# Fitting a nanobody to a stress-response A/B barrel protein

A histidine sits on a helix of the target, with phenylalanines further along and a proline-bearing loop next door. This site belongs to a stress-response A/B barrel domain-containing protein from Micrococcaceae, and the binder is a nanobody. All structures and binding outcomes here are computed, not measured.

Target sequence: MTDDAENEREISLTRPDYGPGIVRHIVLFRYRDDIDGKDLQEIEQKFHEIQTSKRDGRPYILSIESGAQNSPEGLGQGFHQAYIVSFASQGDRNYYVGEPLITDPALYDPMHHAFKSFITNYISGQESSVLVFDLHVQAPQ

Starting nanobody: QVQLQESGGGLVQAGGSLRLSCAASGSTISRKSMGWYRQAPGKQREFVAISVLDVTLYAGSVKGRFTISRDNAKNTVYLQMNSLEPEDTAVYYCNVLRNFKNYWGQGTQVTVSA

Co-folded model of the target and the binder:
Amino acid sequence: MTDDAENEREISLTRPDYGPGIVRHIVLFRYRDDIDGKDLQEIEQKFHEIQTSKRDGRPYILSIESGAQNSPEGLGQGFHQAYIVSFASQGDRNYYVGEPLITDPALYDPMHHAFKSFITNYISGQESSVLVFDLHVQAPQ
Amino acid sequence: QVQLQESGGGLVQAGGSLRLSCAASGSTISRKSMGWYRQAPGKQREFVAISVLDVTLYAGSVKGRFTISRDNAKNTVYLQMNSLEPEDTAVYYCNVLRNFKNYWGQGTQVTVSA
């Protein structure tokens, strides 16, 4: 393992044409009981500001959609809010997500990385306070 | 291995200012995320500020009062704390994440008296 070989691997994994096709990165948060509406507004503002992030001067995030839990089924397991971040490729998703797959800060999104630290003040200390589900959307026939 | 040494803590009156420094050794920090966290007695450690390349982000409770900055040539990160309140009393920790491992300093005590 050399630094050059690892860097070349991470460059390859983050190329915009790596794994083309729509990726939905779905994040669910379970917040602490003591957060209030001002906290929620700040969380939403900061998450949606990530939409403005650019890679090499160009936008790469197709959309960020969000909403509060609204299912009447009782199967939400206590999660309060979801975010759906959409990308044009797995490479763009890898750049956004960063660690553990991408470890070089020059090869991942600094706004999202900073947000991951910020959000720790609002989620509970339980390991299950964040649920992530990524899918690579298959095109219709 | 990265070693972190905080300095600049102390006792200050409400409304005052302090500047914390965190000197790193054993590895360069120029391309790493550097952050400040704090822990008040009986509370969990909480995020205060982070710097990732040219991006900074602050906890809502300190935004507008605290400023994180770094000097990559000196391998050092700073936290300028203005308009301090008694609620800012805590041990402040410098943090860096490298290769999936968190590195923490020993902490520096900040005490803000009413």

Numbering runs sequentially along each chain, not by an antibody scheme. That histidine, the target's His113, starts out hydrogen-bonded to the nanobody's Ser33. Each round makes replacements in the template, the best design so far.

## Val52→Ser, Tyr58→Trp and Phe100→Glu

Is this triple variant predicted to bind more strongly? No, it appears far weaker. In the template's CDR2, Val52 rests against the target's Pro110 and His113, while Tyr58 only grazes the site. CDR3's Phe100 covers the target's Glu99, Pro100 and Thr103. The variant has no reliable pose. Losing nonpolar contacts and bringing two glutamates together could both hurt, but the replacements cannot be separated.

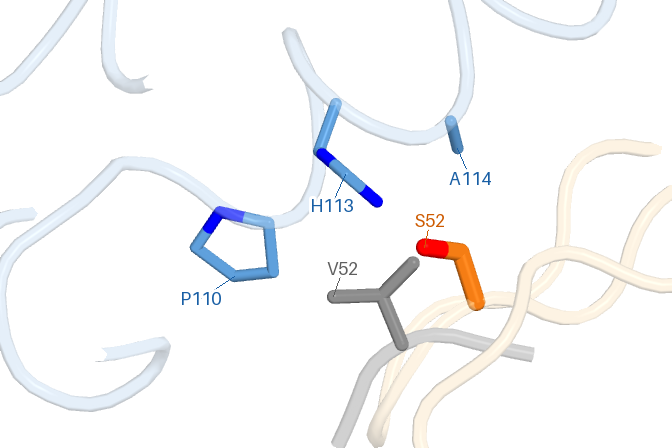
Val52→Ser, with the old side chain gray, the new one orange and the target's Pro110, His113 and Ala114 blue. Each close-up shows one of several predicted models, with close polar atoms joined by dashes; only those that persist from model to model count as bonds in the text.

## Ser33→Tyr, Ile50→Phe and Leu97→Ala

With these three differences, would predicted binding stay the same? No, it would fall sharply. CDR1's Ser33 bonds to the target's His113, CDR2's Ile50 meets Ala114, and CDR3's Leu97 brushes Glu99 and His113. Two new rings may crowd the helix, though the variant's placement is too uncertain to tell.

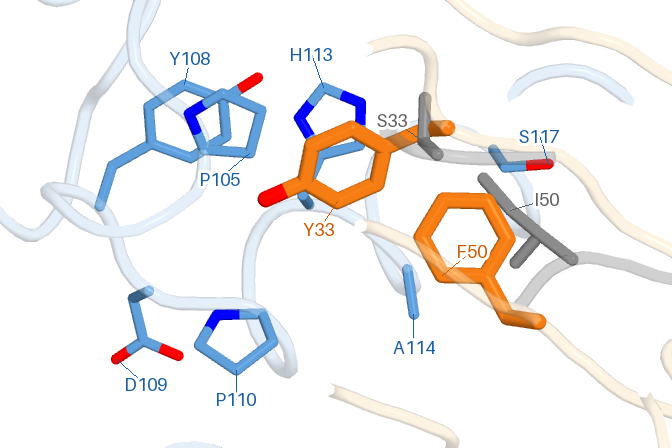
Ser33→Tyr and Ile50→Phe near the target's Pro110, His113, Ala114 and Ser117.

## Arg31→Ser and Leu97→Gly

Does this pair weaken or strengthen the modelled grip? It weakens it. Arg31, in CDR1, lightly touches the target's loop from Asp104 to Ala106. In the variant the nanobody shifts, leaving Ser31 grazing His113 and Gly97 grazing Ser117.

Ser33 trades its hydrogen bond to His113 for one to the target's Ser117. The nanobody's Tyr37 takes over bonding to Asn121 from the framework's Phe47, which also leaves Ser117. Even peripheral side chains may help hold the pose.

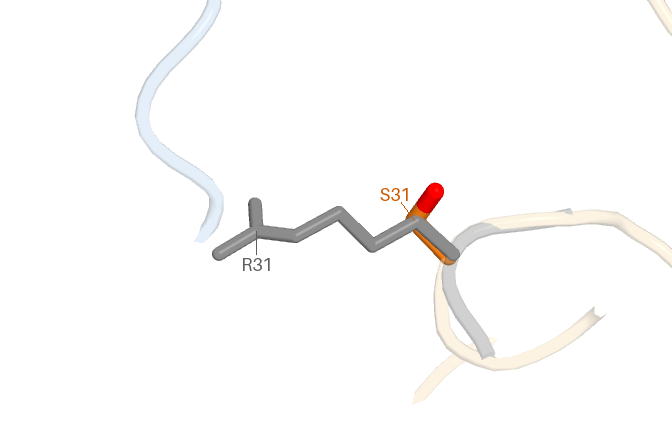
Arg31→Ser with the old binder laid onto the new pose, where no target residue is close enough to draw.

## Ile50→Tyr

Is Ile50→Tyr predicted to bind more strongly? No, it appears much weaker, with no dependable pose. Isoleucine sits directly against the target's Ala114, and a long, rigid phenol probably cannot fit so close to the helix.

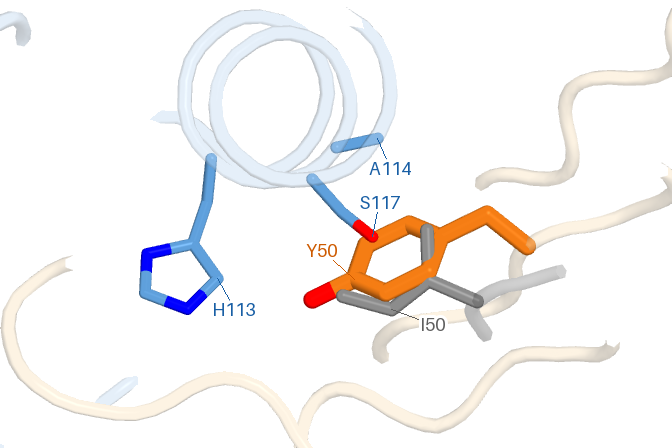
Ile50→Tyr beside the target's His113, Ala114 and Ser117.

## Leu57→Asp

If Leu57→Asp were the only difference, would predicted binding hold steady? No, it would decrease. CDR2's Leu57 nestles among the target's Lys46, Ala114 and Phe118. Aspartate forms a salt bridge with Lys46 but gives up that packing, and the charge pair apparently does not repay the loss.

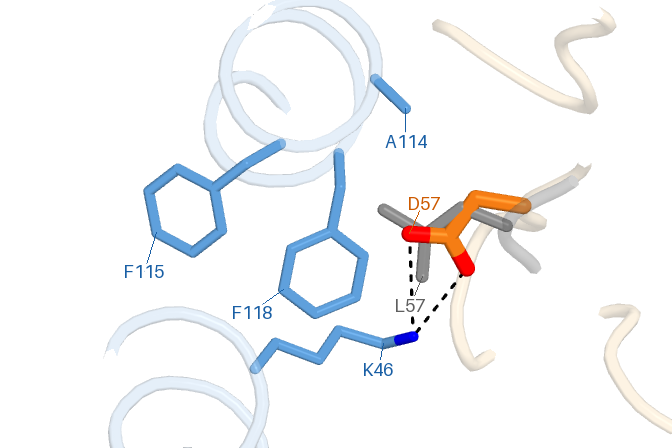
Leu57→Asp among the target's Lys46, Ala114, Phe115 and Phe118.

## Leu57→Lys

Does Leu57→Lys loosen or tighten the computed grip? It loosens it greatly, and no convincing pose emerges. Lysine would put a charge into leucine's largely nonpolar patch. Repulsion from the target's Lys46 may explain why it fares worse than aspartate.

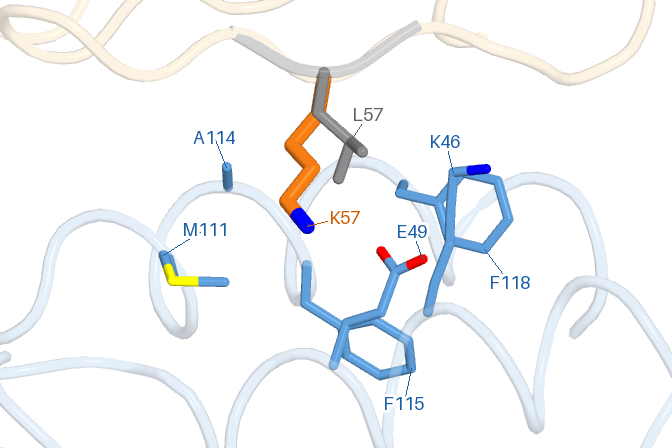
Leu57→Lys laid onto the earlier pose, near the target's Lys46, Glu49, Ala114 and Phe118.

## Ile50→Pro and Tyr58→His

Is this double variant predicted to bind more strongly? No, it appears far weaker and cannot be placed reliably. Ile50 supplies the contact with the target's Ala114, whereas Tyr58 only skims Glu42, Lys46 and Phe118. Proline could distort the backbone, but its effect is not isolated.

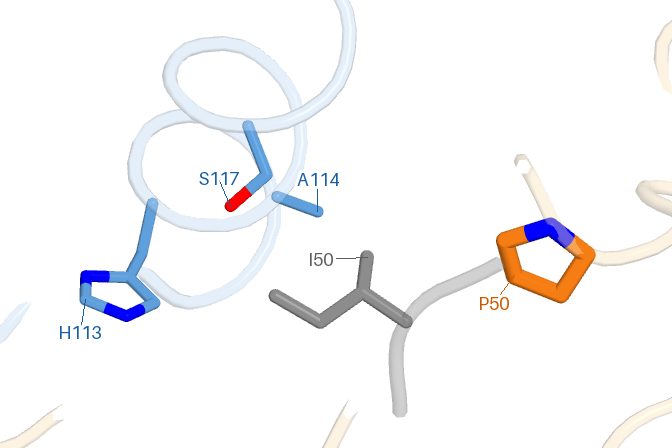
Ile50→Pro laid onto the earlier pose, beside the target's His113, Ala114 and Ser117.

## Ser33→Lys and Leu57→Ile

With these two differences, would predicted binding be unchanged? No, it would drop steeply, leaving the pose uncertain. Lysine is much longer than the serine bonded to the target's His113. Isoleucine keeps leucine's greasiness near Phe118 but branches closer to the backbone. Either could spoil the fit.

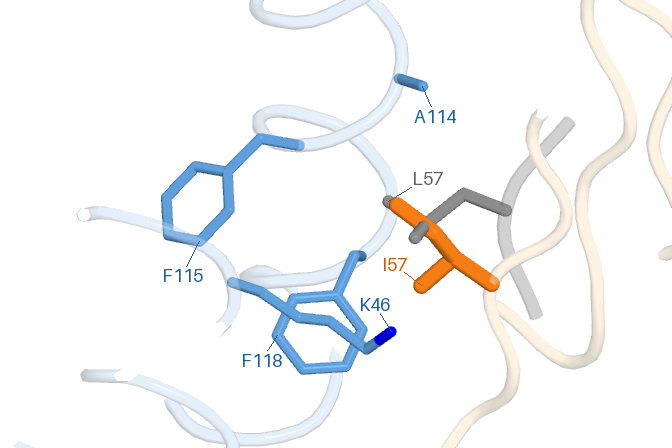
Leu57→Ile among the target's Lys46, Ala114, Phe115 and Phe118.

## Leu57→Lys, Leu97→Ile and Phe100→Met

Does this trio weaken or strengthen the modelled grip? It weakens it severely, with no trustworthy pose. Lys57, facing the target's Lys46, already causes such a drop alone. We therefore learn little about the two CDR3 replacements near the target's Glu99.

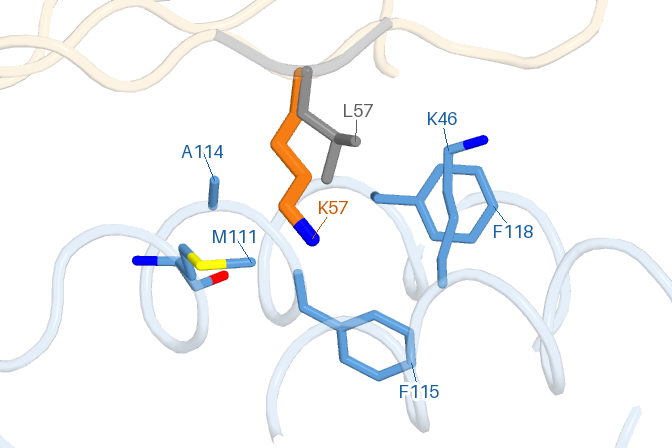
Leu57→Lys laid onto the earlier pose, near the target's Lys46, Met111, Phe115 and Phe118.

## Ser33→Leu and Val52→Ile

Is this pair predicted to bind more strongly? No, it appears much weaker, and its position is unresolved. Both original residues touch the target's His113, and both grow. Leucine also cannot make serine's hydrogen bond. Crowding or the missing bond could be responsible.

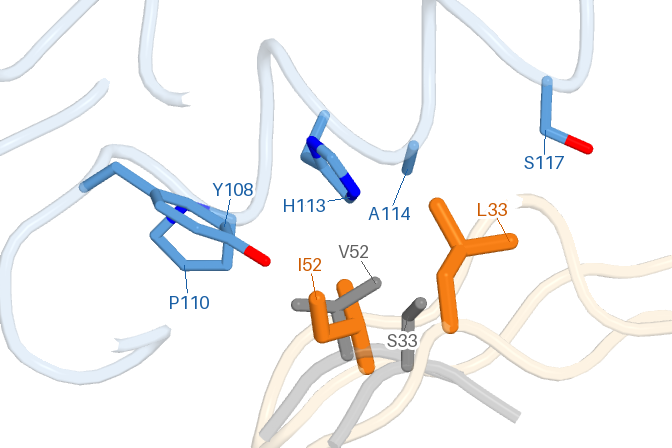
Val52→Ile and Ser33→Leu near the target's Tyr108, Pro110, His113 and Ser117.

## Leu97→Asn

If only Leu97→Asn differed, would predicted binding stay put? No, it would decline. Leucine brushes the target's Glu99 and His113, but asparagine settles against Ser117 as the nanobody shifts.

Ser33 again switches from His113 to Ser117, Phe47 loses Ser117 and Asn121, and Tyr37 and Ile50 gain packing. The resemblance to the Gly97 variant suggests that leucine steadies the original pose.

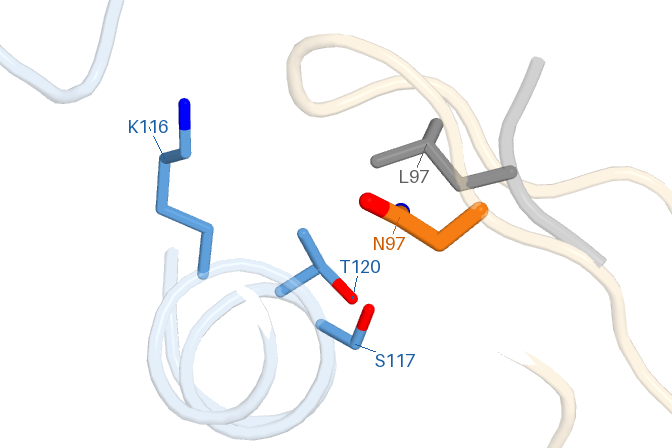
Leu97→Asn with the old binder laid onto the new pose, near the target's Lys116, Ser117 and Thr120.

## Leu57→Val and Ala59→Arg

Do these replacements loosen or tighten the computed grip? They loosen it drastically, and no clear pose remains. Valine may fall short of leucine's contacts with the target's Lys46, Ala114 and Phe118. Arginine adds bulk and charge where CDR2's Ala59 just reaches Phe118 and Asn121. Neither is tested alone.

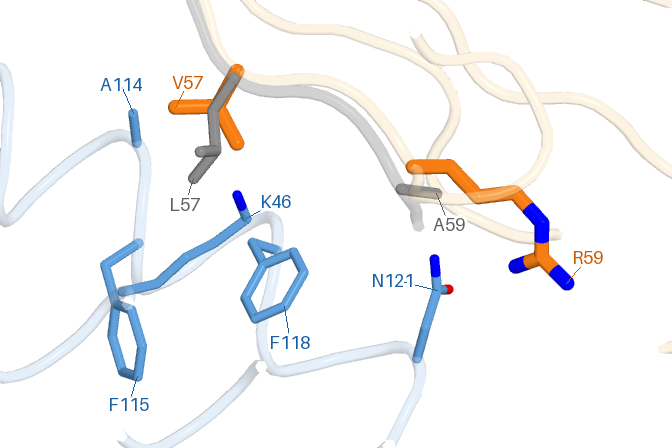
Leu57→Val and Ala59→Arg near the target's Lys46, Phe118 and Asn121.

## Leu53→Arg

Is Leu53→Arg predicted to bind more strongly? Yes, it appears to. CDR2's Leu53 hardly reaches the target's Pro105. Arginine hydrogen-bonds to the backbone of Pro105 and Tyr108 and lies against Pro105, Ala106 and Pro110. Its length and hydrogen-bond donors seem well suited to the loop's carbonyls. This variant becomes the template.

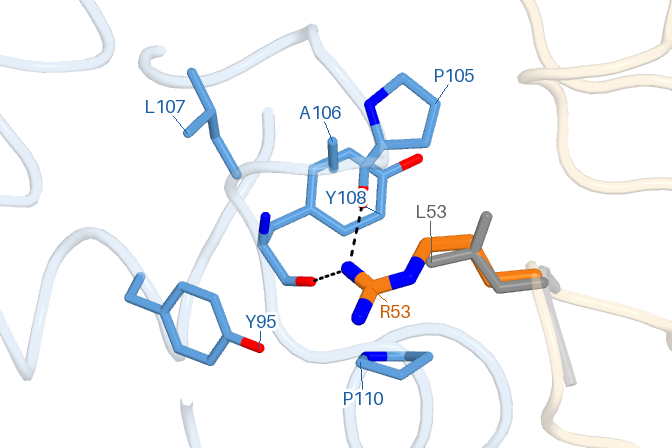
Leu53→Arg among the target's Tyr95, Pro105, Ala106, Tyr108 and Pro110.

## Leu57→Met and Ala59→Pro

With these two differences, would predicted binding remain the same? No, it would increase. Methionine keeps leucine's contacts with the target's Lys46, Ala114 and Phe118 and adds Phe115, plausibly because it is longer and more flexible. Proline presses against Phe118, where alanine only skirted Glu42 and Asn121.

Elsewhere, Ser33 gains packing against His113 and Arg53 bonds to the target's Tyr95, while Val52 loses a contact with Ala114. The pair shares the credit, and both enter the template.

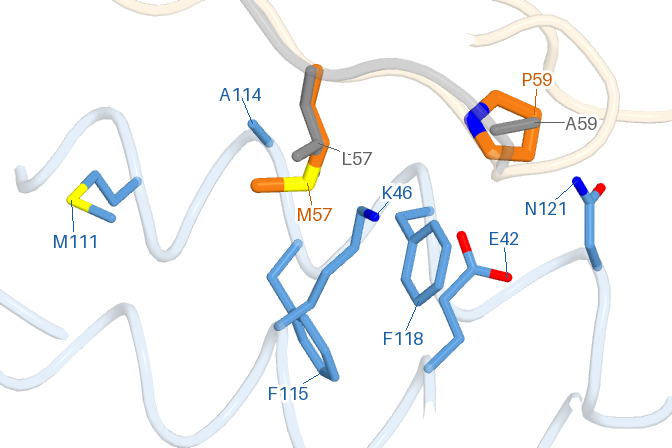
Leu57→Met and Ala59→Pro near the target's Lys46, Ala114, Phe115 and Phe118.

## Val52→Ile, Pro59→Ala and Asn102→His

Does this trio weaken or strengthen the modelled grip? It strengthens it. Isoleucine keeps valine's contacts with the target's Pro110 and His113 and adds Tyr108. Restored Ala59 touches Phe118 only lightly, and CDR3's position 102 makes no lasting contact before or after. Arg53 loses its bond to Tyr95, and the nanobody's Gly60 loses a backbone bond to Glu42.

The extra packing is a plausible, unproven cause. Ile52 is evidently tolerated here, which casts suspicion on Leu33 in their earlier pairing. All three replacements are kept.

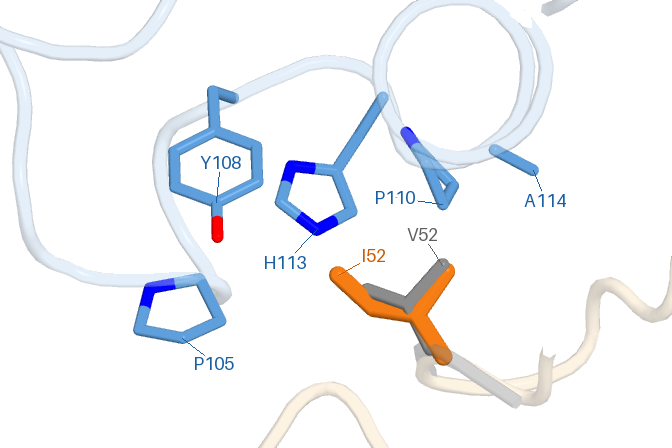
Val52→Ile beside the target's Tyr108, Pro110 and His113.

## What the predictions favor

The best design carries Val52→Ile, Leu53→Arg, Leu57→Met and Asn102→His. It is predicted to bind far better than the start, with a confidently modelled interface.

Final nanobody: QVQLQESGGGLVQAGGSLRLSCAASGSTISRKSMGWYRQAPGKQREFVAISIRDVTMYAGSVKGRFTISRDNAKNTVYLQMNSLEPEDTAVYYCNVLRNFKHYWGQGTQVTVSA

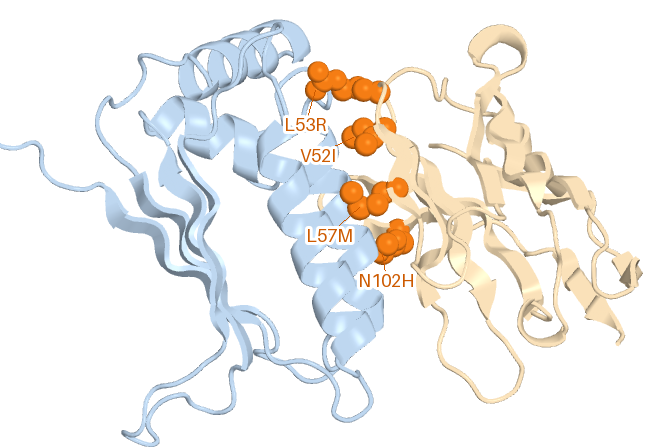
The final complex, with the target pale blue, the binder pale orange and side chains that differ from the start as orange spheres.

The predictions favor nonpolar CDR2 side chains along the target's helix: Ile50 on Ala114, Ile52 and Val55 around Pro110, and flexible Met57 reaching Phe115 and Phe118. Position 53 benefits from arginine's reach to the loop backbone at Pro105 and Tyr108.

Around that core, the favored design keeps small, polar Ser33 and nonpolar Leu97 at the target's His113. Aromatic Phe47 covers Ser117 and Phe118, and Phe100 covers Glu99 and Pro100. Arg31 forms a salt bridge with the target's Asp104.

The clearest things to avoid are tyrosine at 50, either charge at 57 and asparagine at 97. Larger residues at 33 also accompany steep predicted losses, though always alongside other replacements.